The surface this binder covers is a short, acidic helix on an ASCH domain-containing protein, along with the adjoining loop and strands. The helix presents isoleucines and a tyrosine among its charged side chains.

Target sequence: MRVLAVKPKYAHNIIDGKKTIEVRSRETRIRERIAIYATSPEQKIIGTVEIVASSRCNDDIEYEIYKNEHLAPSEYYKEGKTCFWHLRRHLKFETPISYKPPKGAVVWSNFELPEGE

Starting binder: MSEEFEVFERLLERLMKSPFSREELIELIKELLEEAKRLGFPGFVRNAENLLELVKNAKNVKRYRKALARLIRRVLEEIREEEEEEEEEEEEQ

Initially, the binder's third and fourth helices lie over the target's Ile61, Ile65 and Tyr66, with polar contacts around them. All structures and outcomes here come from computation, not from an assay. Each step alters the template, meaning the best design so far, and is compared with it.

For the first step, Asn47→Ser, the computed result is weaker binding. In the binder's third helix, Asn47 rests on the target's Ile65 and Tyr66 and hydrogen-bonds to Glu69 and the Ile65 backbone. Serine only grazes these residues, probably because it is too small.

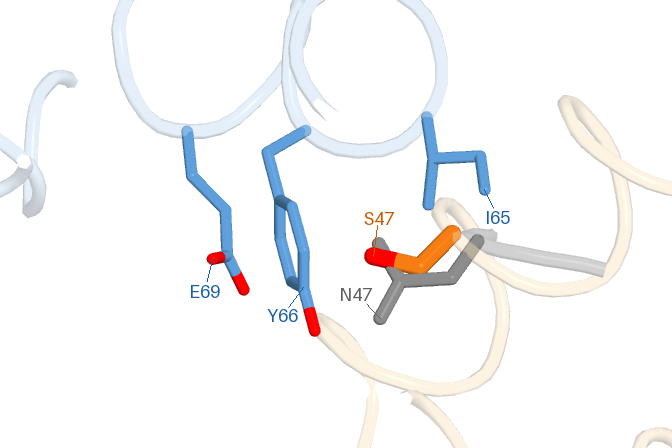
Asn47→Ser beside target Ile65, Tyr66 and Glu69, with the old side chain gray, the new one orange and target residues blue. Only one of the repeated predictions is pictured each time, with dashes for its possible hydrogen bonds; only those that persist from model to model count as bonds in the text.

Applied together in the fourth helix, Arg70→His and Arg74→Leu are predicted to strongly disfavor binding. Histidine gives up Arg70's contact with target Asn58 and its salt bridge to Asp59. Leucine still touches target Tyr66 but cannot hydrogen-bond to it as Arg74 does. Removing two positive charges plausibly suits this acidic surface poorly.

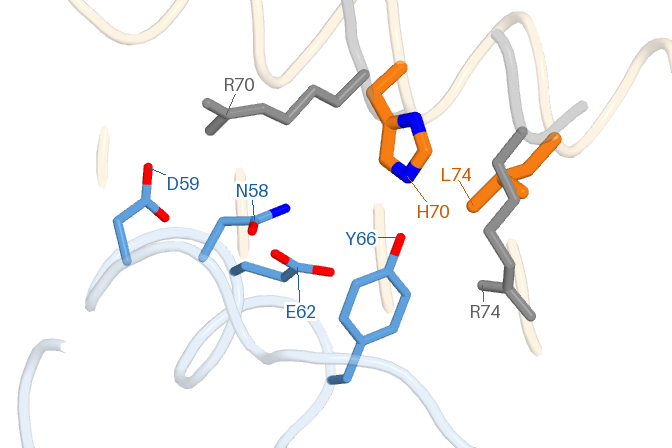
Arg70→His and Arg74→Leu near target Asn58, Asp59, Glu62 and Tyr66.

Upon Tyr64→His and Glu81→Phe, both in the fourth helix, the complex is expected to form more readily. Histidine sits against target Ile61 as tyrosine does, and neither residue at 81 makes a lasting contact. Binder Leu54, Arg70 and Leu71 gain contacts with target Ile61, Glu62 and Ile65 respectively, while Asn47 loses its bond to the target backbone. The helices may settle more closely, though neither change can be credited alone. Both enter the template.

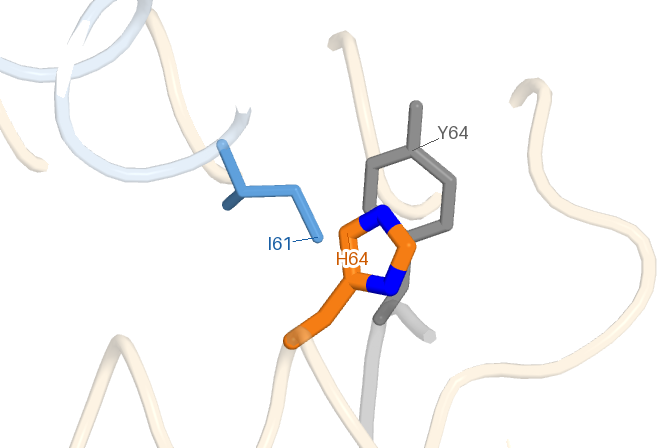
Tyr64→His beside target Ile61.

Carrying Gly43→Asn and Glu85→Thr, the binder forms a modelled interaction stronger than the template's. Asparagine, in the third helix, reaches target Glu69, where glycine has no stable contact. Position 85, in the fourth, stays clear of the target. The new contact may help, as may shedding a negative charge, and the pair is carried forward.

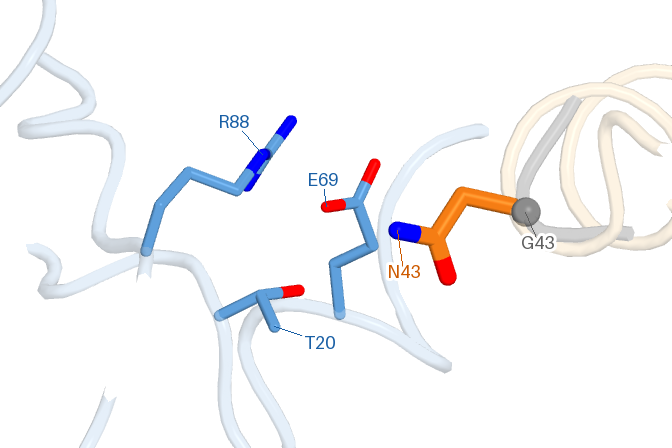
Gly43→Asn near target Thr20, Glu69 and Arg88.

Calculation gives essentially unaltered binding for Glu78→Asn. This fourth-helix position trades a salt bridge with target Arg88 for a hydrogen bond, so a neutral partner apparently suffices. Binder Phe81 gains contact with target Arg89 as Leu71 leaves target Ile65. The template keeps Glu78.

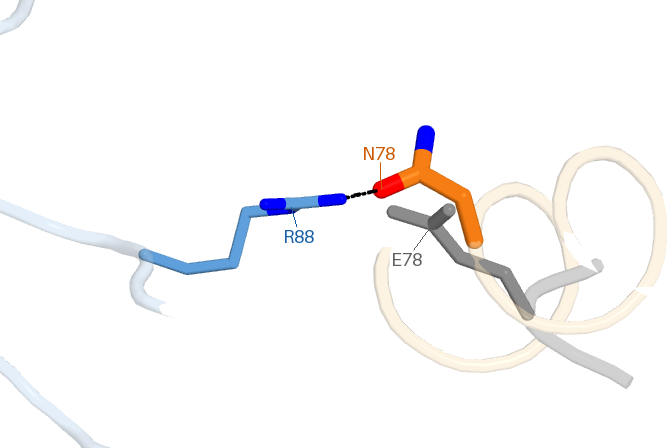
Glu78→Asn beside target Arg88.

Introduced into the third helix, Asn50→Arg strongly disfavors binding in the prediction. Asn50 hydrogen-bonds to the target's Ile65 backbone and Asn68. Arginine instead bonds to the backbone and side chain of target Glu64, while binder Leu54 and Leu71 lose hydrophobic contacts and Arg70 loses its salt bridge to target Glu62. The long side chain seems to gain one charge pair by disturbing the wider fit.

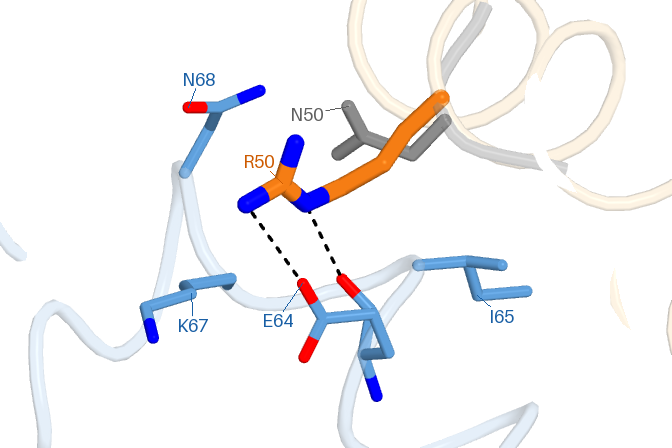
Asn50→Arg among target Glu64, Ile65, Lys67 and Asn68.

With Arg70→Phe and Glu78→Val, the modelled complex forms far less readily. The salt bridges to target Glu62 and Arg88 both vanish: phenylalanine only brushes Asn58 and Glu62, and valine has no steady partner. Nonpolar groups seem poor substitutes opposite these charges, even though binder Arg74 gains contact with target Tyr66.

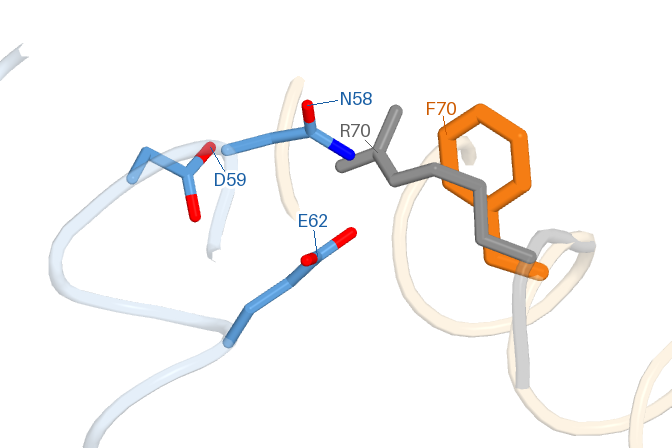
Arg70→Phe near target Asn58, Asp59 and Glu62.

A binder bearing Asn47→Gln and Arg63→Glu is predicted to interact more weakly than the template. Glutamine keeps the hydrogen bond to target Glu69, which exchanges binder Asn43 for a salt bridge with Arg46. In the fourth helix, Arg63 pairs with target Asp59 and Asp60, whereas glutamate puts a like charge beside Asp59. Repulsion is a likely contributor.

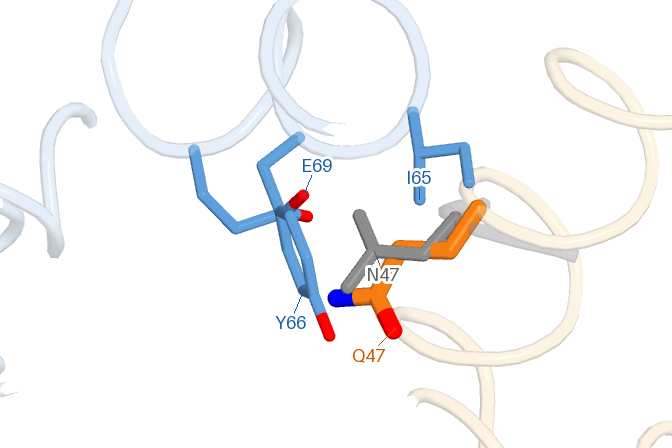
Asn47→Gln beside target Ile65, Tyr66 and Glu69.

The computed outcome of Asn47→Tyr with Arg74→Thr is much weaker binding. Tyrosine preserves the contacts at 47, but binder Leu71 comes away from target Ile65 and Tyr66, and Asn43 from Glu69. Threonine loses Arg74's current contact, target His86, and scarcely reaches Tyr66. Crowding at one position and lost reach at the other could both matter.

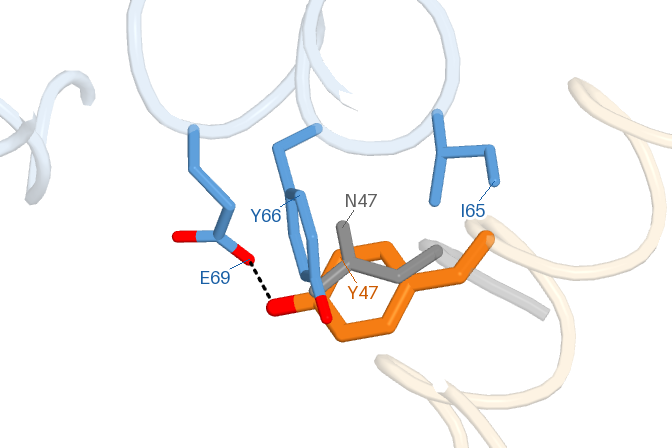
Asn47→Tyr beside target Ile65, Tyr66 and Glu69.

Applied to the template, Arg70→Gln and Arg74→Asn are expected to disfavor binding. Glutamine touches target Glu62 without a salt bridge, and asparagine leaves His86 to hydrogen-bond with target Ser55 and Tyr66. Binder Asn50 and Leu54 also lose contacts, while Phe81 reaches target Arg31. Neutral polar groups apparently do not make up for the arginines.

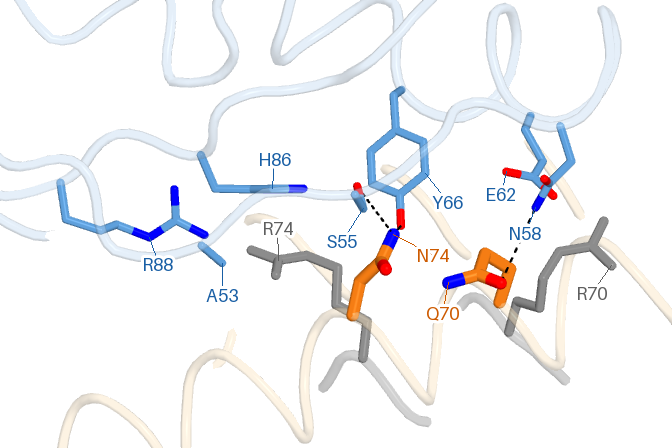
Arg70→Gln and Arg74→Asn near target Ser55, Asn58, Glu62, Tyr66 and His86.

Upon Arg70→Glu and Arg74→Leu, the predicted complex forms much less readily. Leucine nestles against target Ser55, Tyr66 and His86, but glutamate hardly engages the target and cannot pair with Glu62. Binder Leu71 also slips off target Ile65. The charge reversal may outweigh any benefit from the leucine.

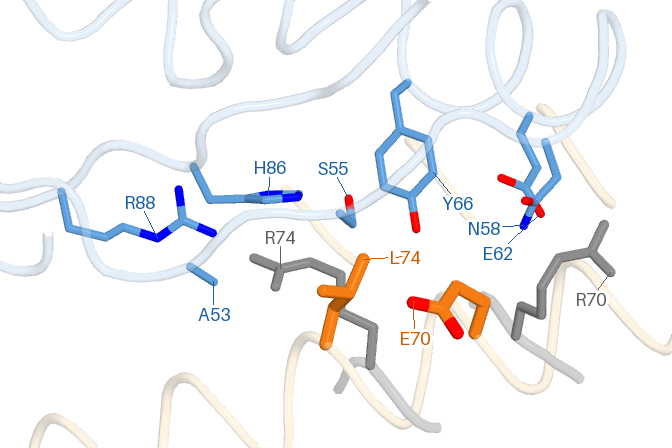
Arg70→Glu and Arg74→Leu near target Ser55, Asn58, Glu62, Tyr66 and His86.

With Asn43→Arg and Leu71→Trp, the binder's modelled interaction roughly matches the template's. Arginine adds a salt bridge to target Glu69 but approaches the like-charged Arg88, and the effects may cancel. Tryptophan, in the fourth helix, covers target Ile65 and Tyr66 as leucine does, while binder Asn47 leaves Tyr66 and regains its backbone bond. Neither change is kept.

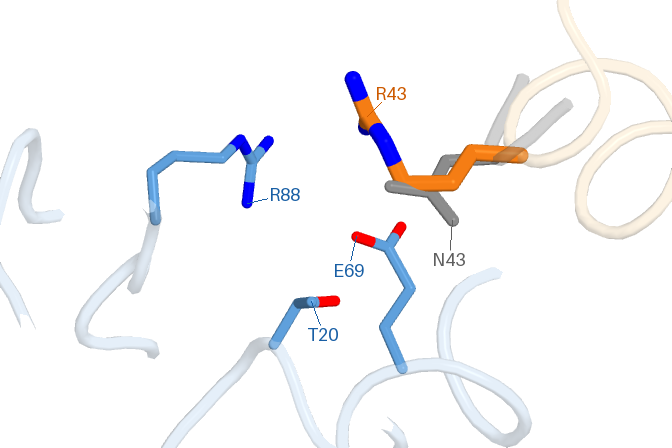
Asn43→Arg near target Thr20, Glu69 and Arg88.

For Asn47→Phe with Arg70→Glu, the computation gives far weaker binding. Phenylalanine touches target Ile65, Tyr66 and Glu69 without hydrogen bonding, and glutamate has no lasting contact. Binder Arg74 takes over the salt bridge to target Glu62 and Arg46 pairs with Glu69, but Asn43, Leu71 and Glu78 all lose contacts. Added bulk and reversed charge may share the blame.

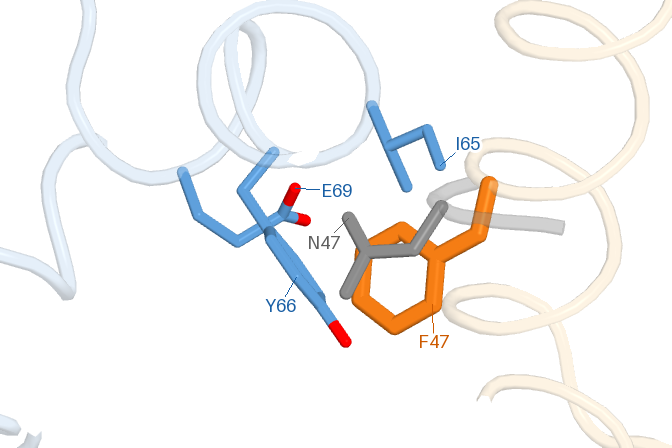
Asn47→Phe beside target Ile65, Tyr66 and Glu69.

Made in the third helix, Leu51→Trp is predicted to disfavor binding sharply. Leucine lies against target Ile65. With tryptophan, the binder cannot be placed reliably on the target, so overcrowding is plausible but no contacts confirm it.

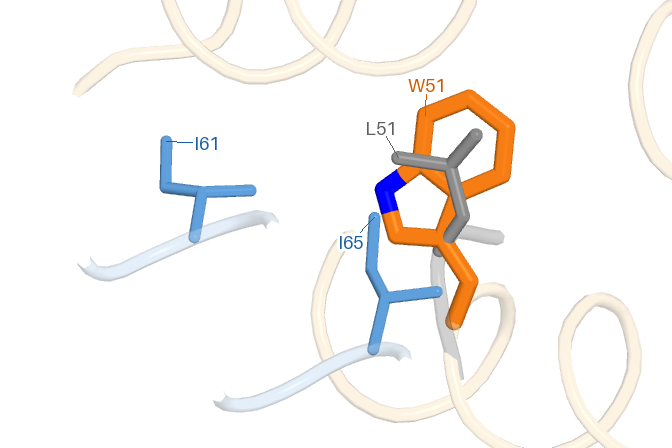
Leu51→Trp near target Ile61 and Ile65.

After Asn47→Val, the complex is expected to form more readily. Valine stays on target Ile65 and Tyr66 and gives up the hydrogen bond to Glu69. Binder Arg46 moves from target Asn68 into a salt bridge with Glu69, while Asn50 and Leu54 each shed a contact. A compact, nonpolar side chain probably suits this hydrophobic patch better. Val47 joins the template.

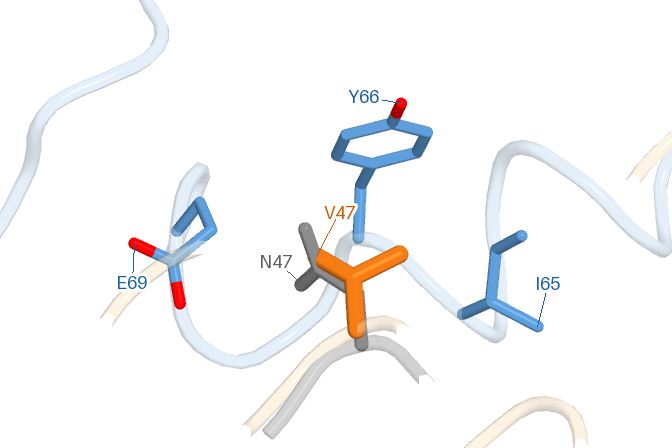
Asn47→Val beside target Ile65, Tyr66 and Glu69.

Carrying Arg46→Ala and Arg74→His, the binder has a much weaker predicted interaction than the template. Alanine, in the third helix, touches target Asn68 but loses the salt bridge to Glu69. Histidine exchanges target His86 for packing and a hydrogen bond with Tyr66. Losing two positive charges may again be the cost.

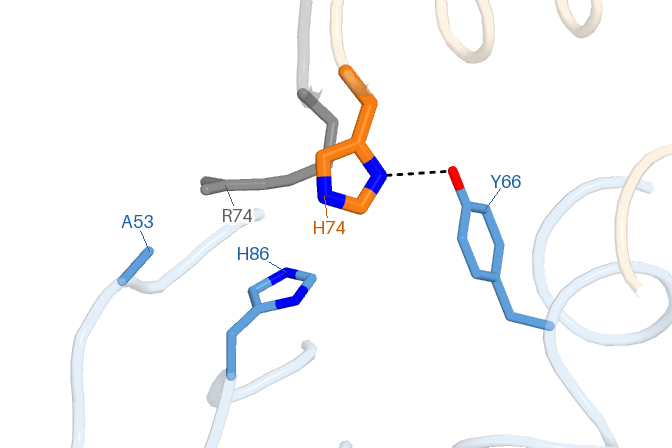
Arg74→His near target Ala53, Tyr66 and His86.

Weaker binding is computed for Val47→Ser. Serine hydrogen-bonds to the target's Ile65 backbone and touches Tyr66, but no longer packs against Ile65. Binder Leu71 and Arg74 gain contact with Tyr66, while Arg46 and Asn50 lose their bonds to target Glu69 and Asn68. Nonpolar packing appears worth more here than a backbone bond, and valine stays.

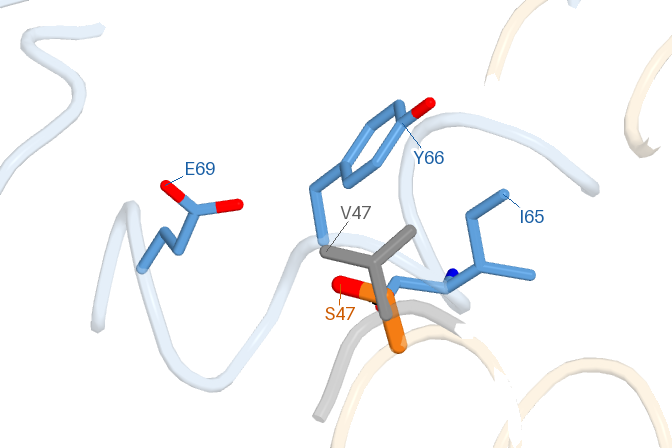
Val47→Ser beside target Ile65, Tyr66 and Glu69.

The best design combines Gly43→Asn, Asn47→Val, Tyr64→His, Glu81→Phe and Glu85→Thr. It has a confidently modelled interface, in which Phe81 rests on target Val52 and Arg89, and is predicted to bind far better than the starting binder.

Final binder: MSEEFEVFERLLERLMKSPFSREELIELIKELLEEAKRLGFPNFVRVAENLLELVKNAKNVKRHRKALARLIRRVLEEIRFEEETEEEEEEEQ

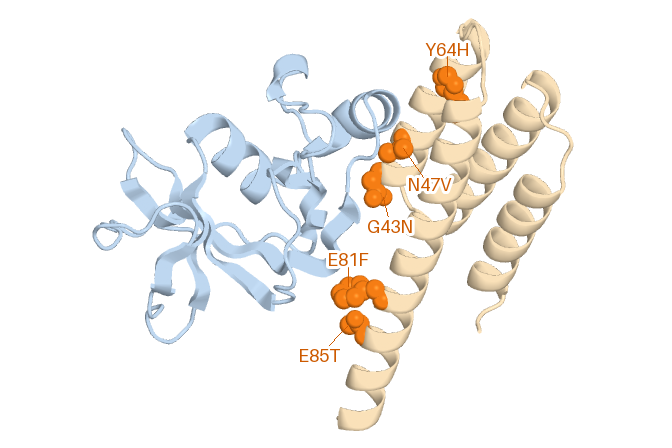
The final complex, with the target pale blue, the binder pale orange and side chains that differ from the start as orange spheres.

Against this target, the predictions favor a snug hydrophobic center around its Ile65. On the binder, that means valine at 47, leucines at 51 and 54, and Asn50 bonding to the target's Ile65 backbone and Asn68. His64 covers target Ile61 alongside.

Around that center they favor positive charge: binder Arg46 facing target Glu69, Arg63 facing Asp59 and Asp60, and Arg70 facing Glu62, with Arg74 against His86. Every design replacing one of these arginines fares worse, although always with a second change present. Opposite target Arg88, binder position 78 accepts glutamate or asparagine.

The predictions argue against serine at binder position 47, arginine at 50 and tryptophan at 51. On the evidence of paired changes only, they also discourage aromatic rings at 47 and acidic side chains at 63 or 70.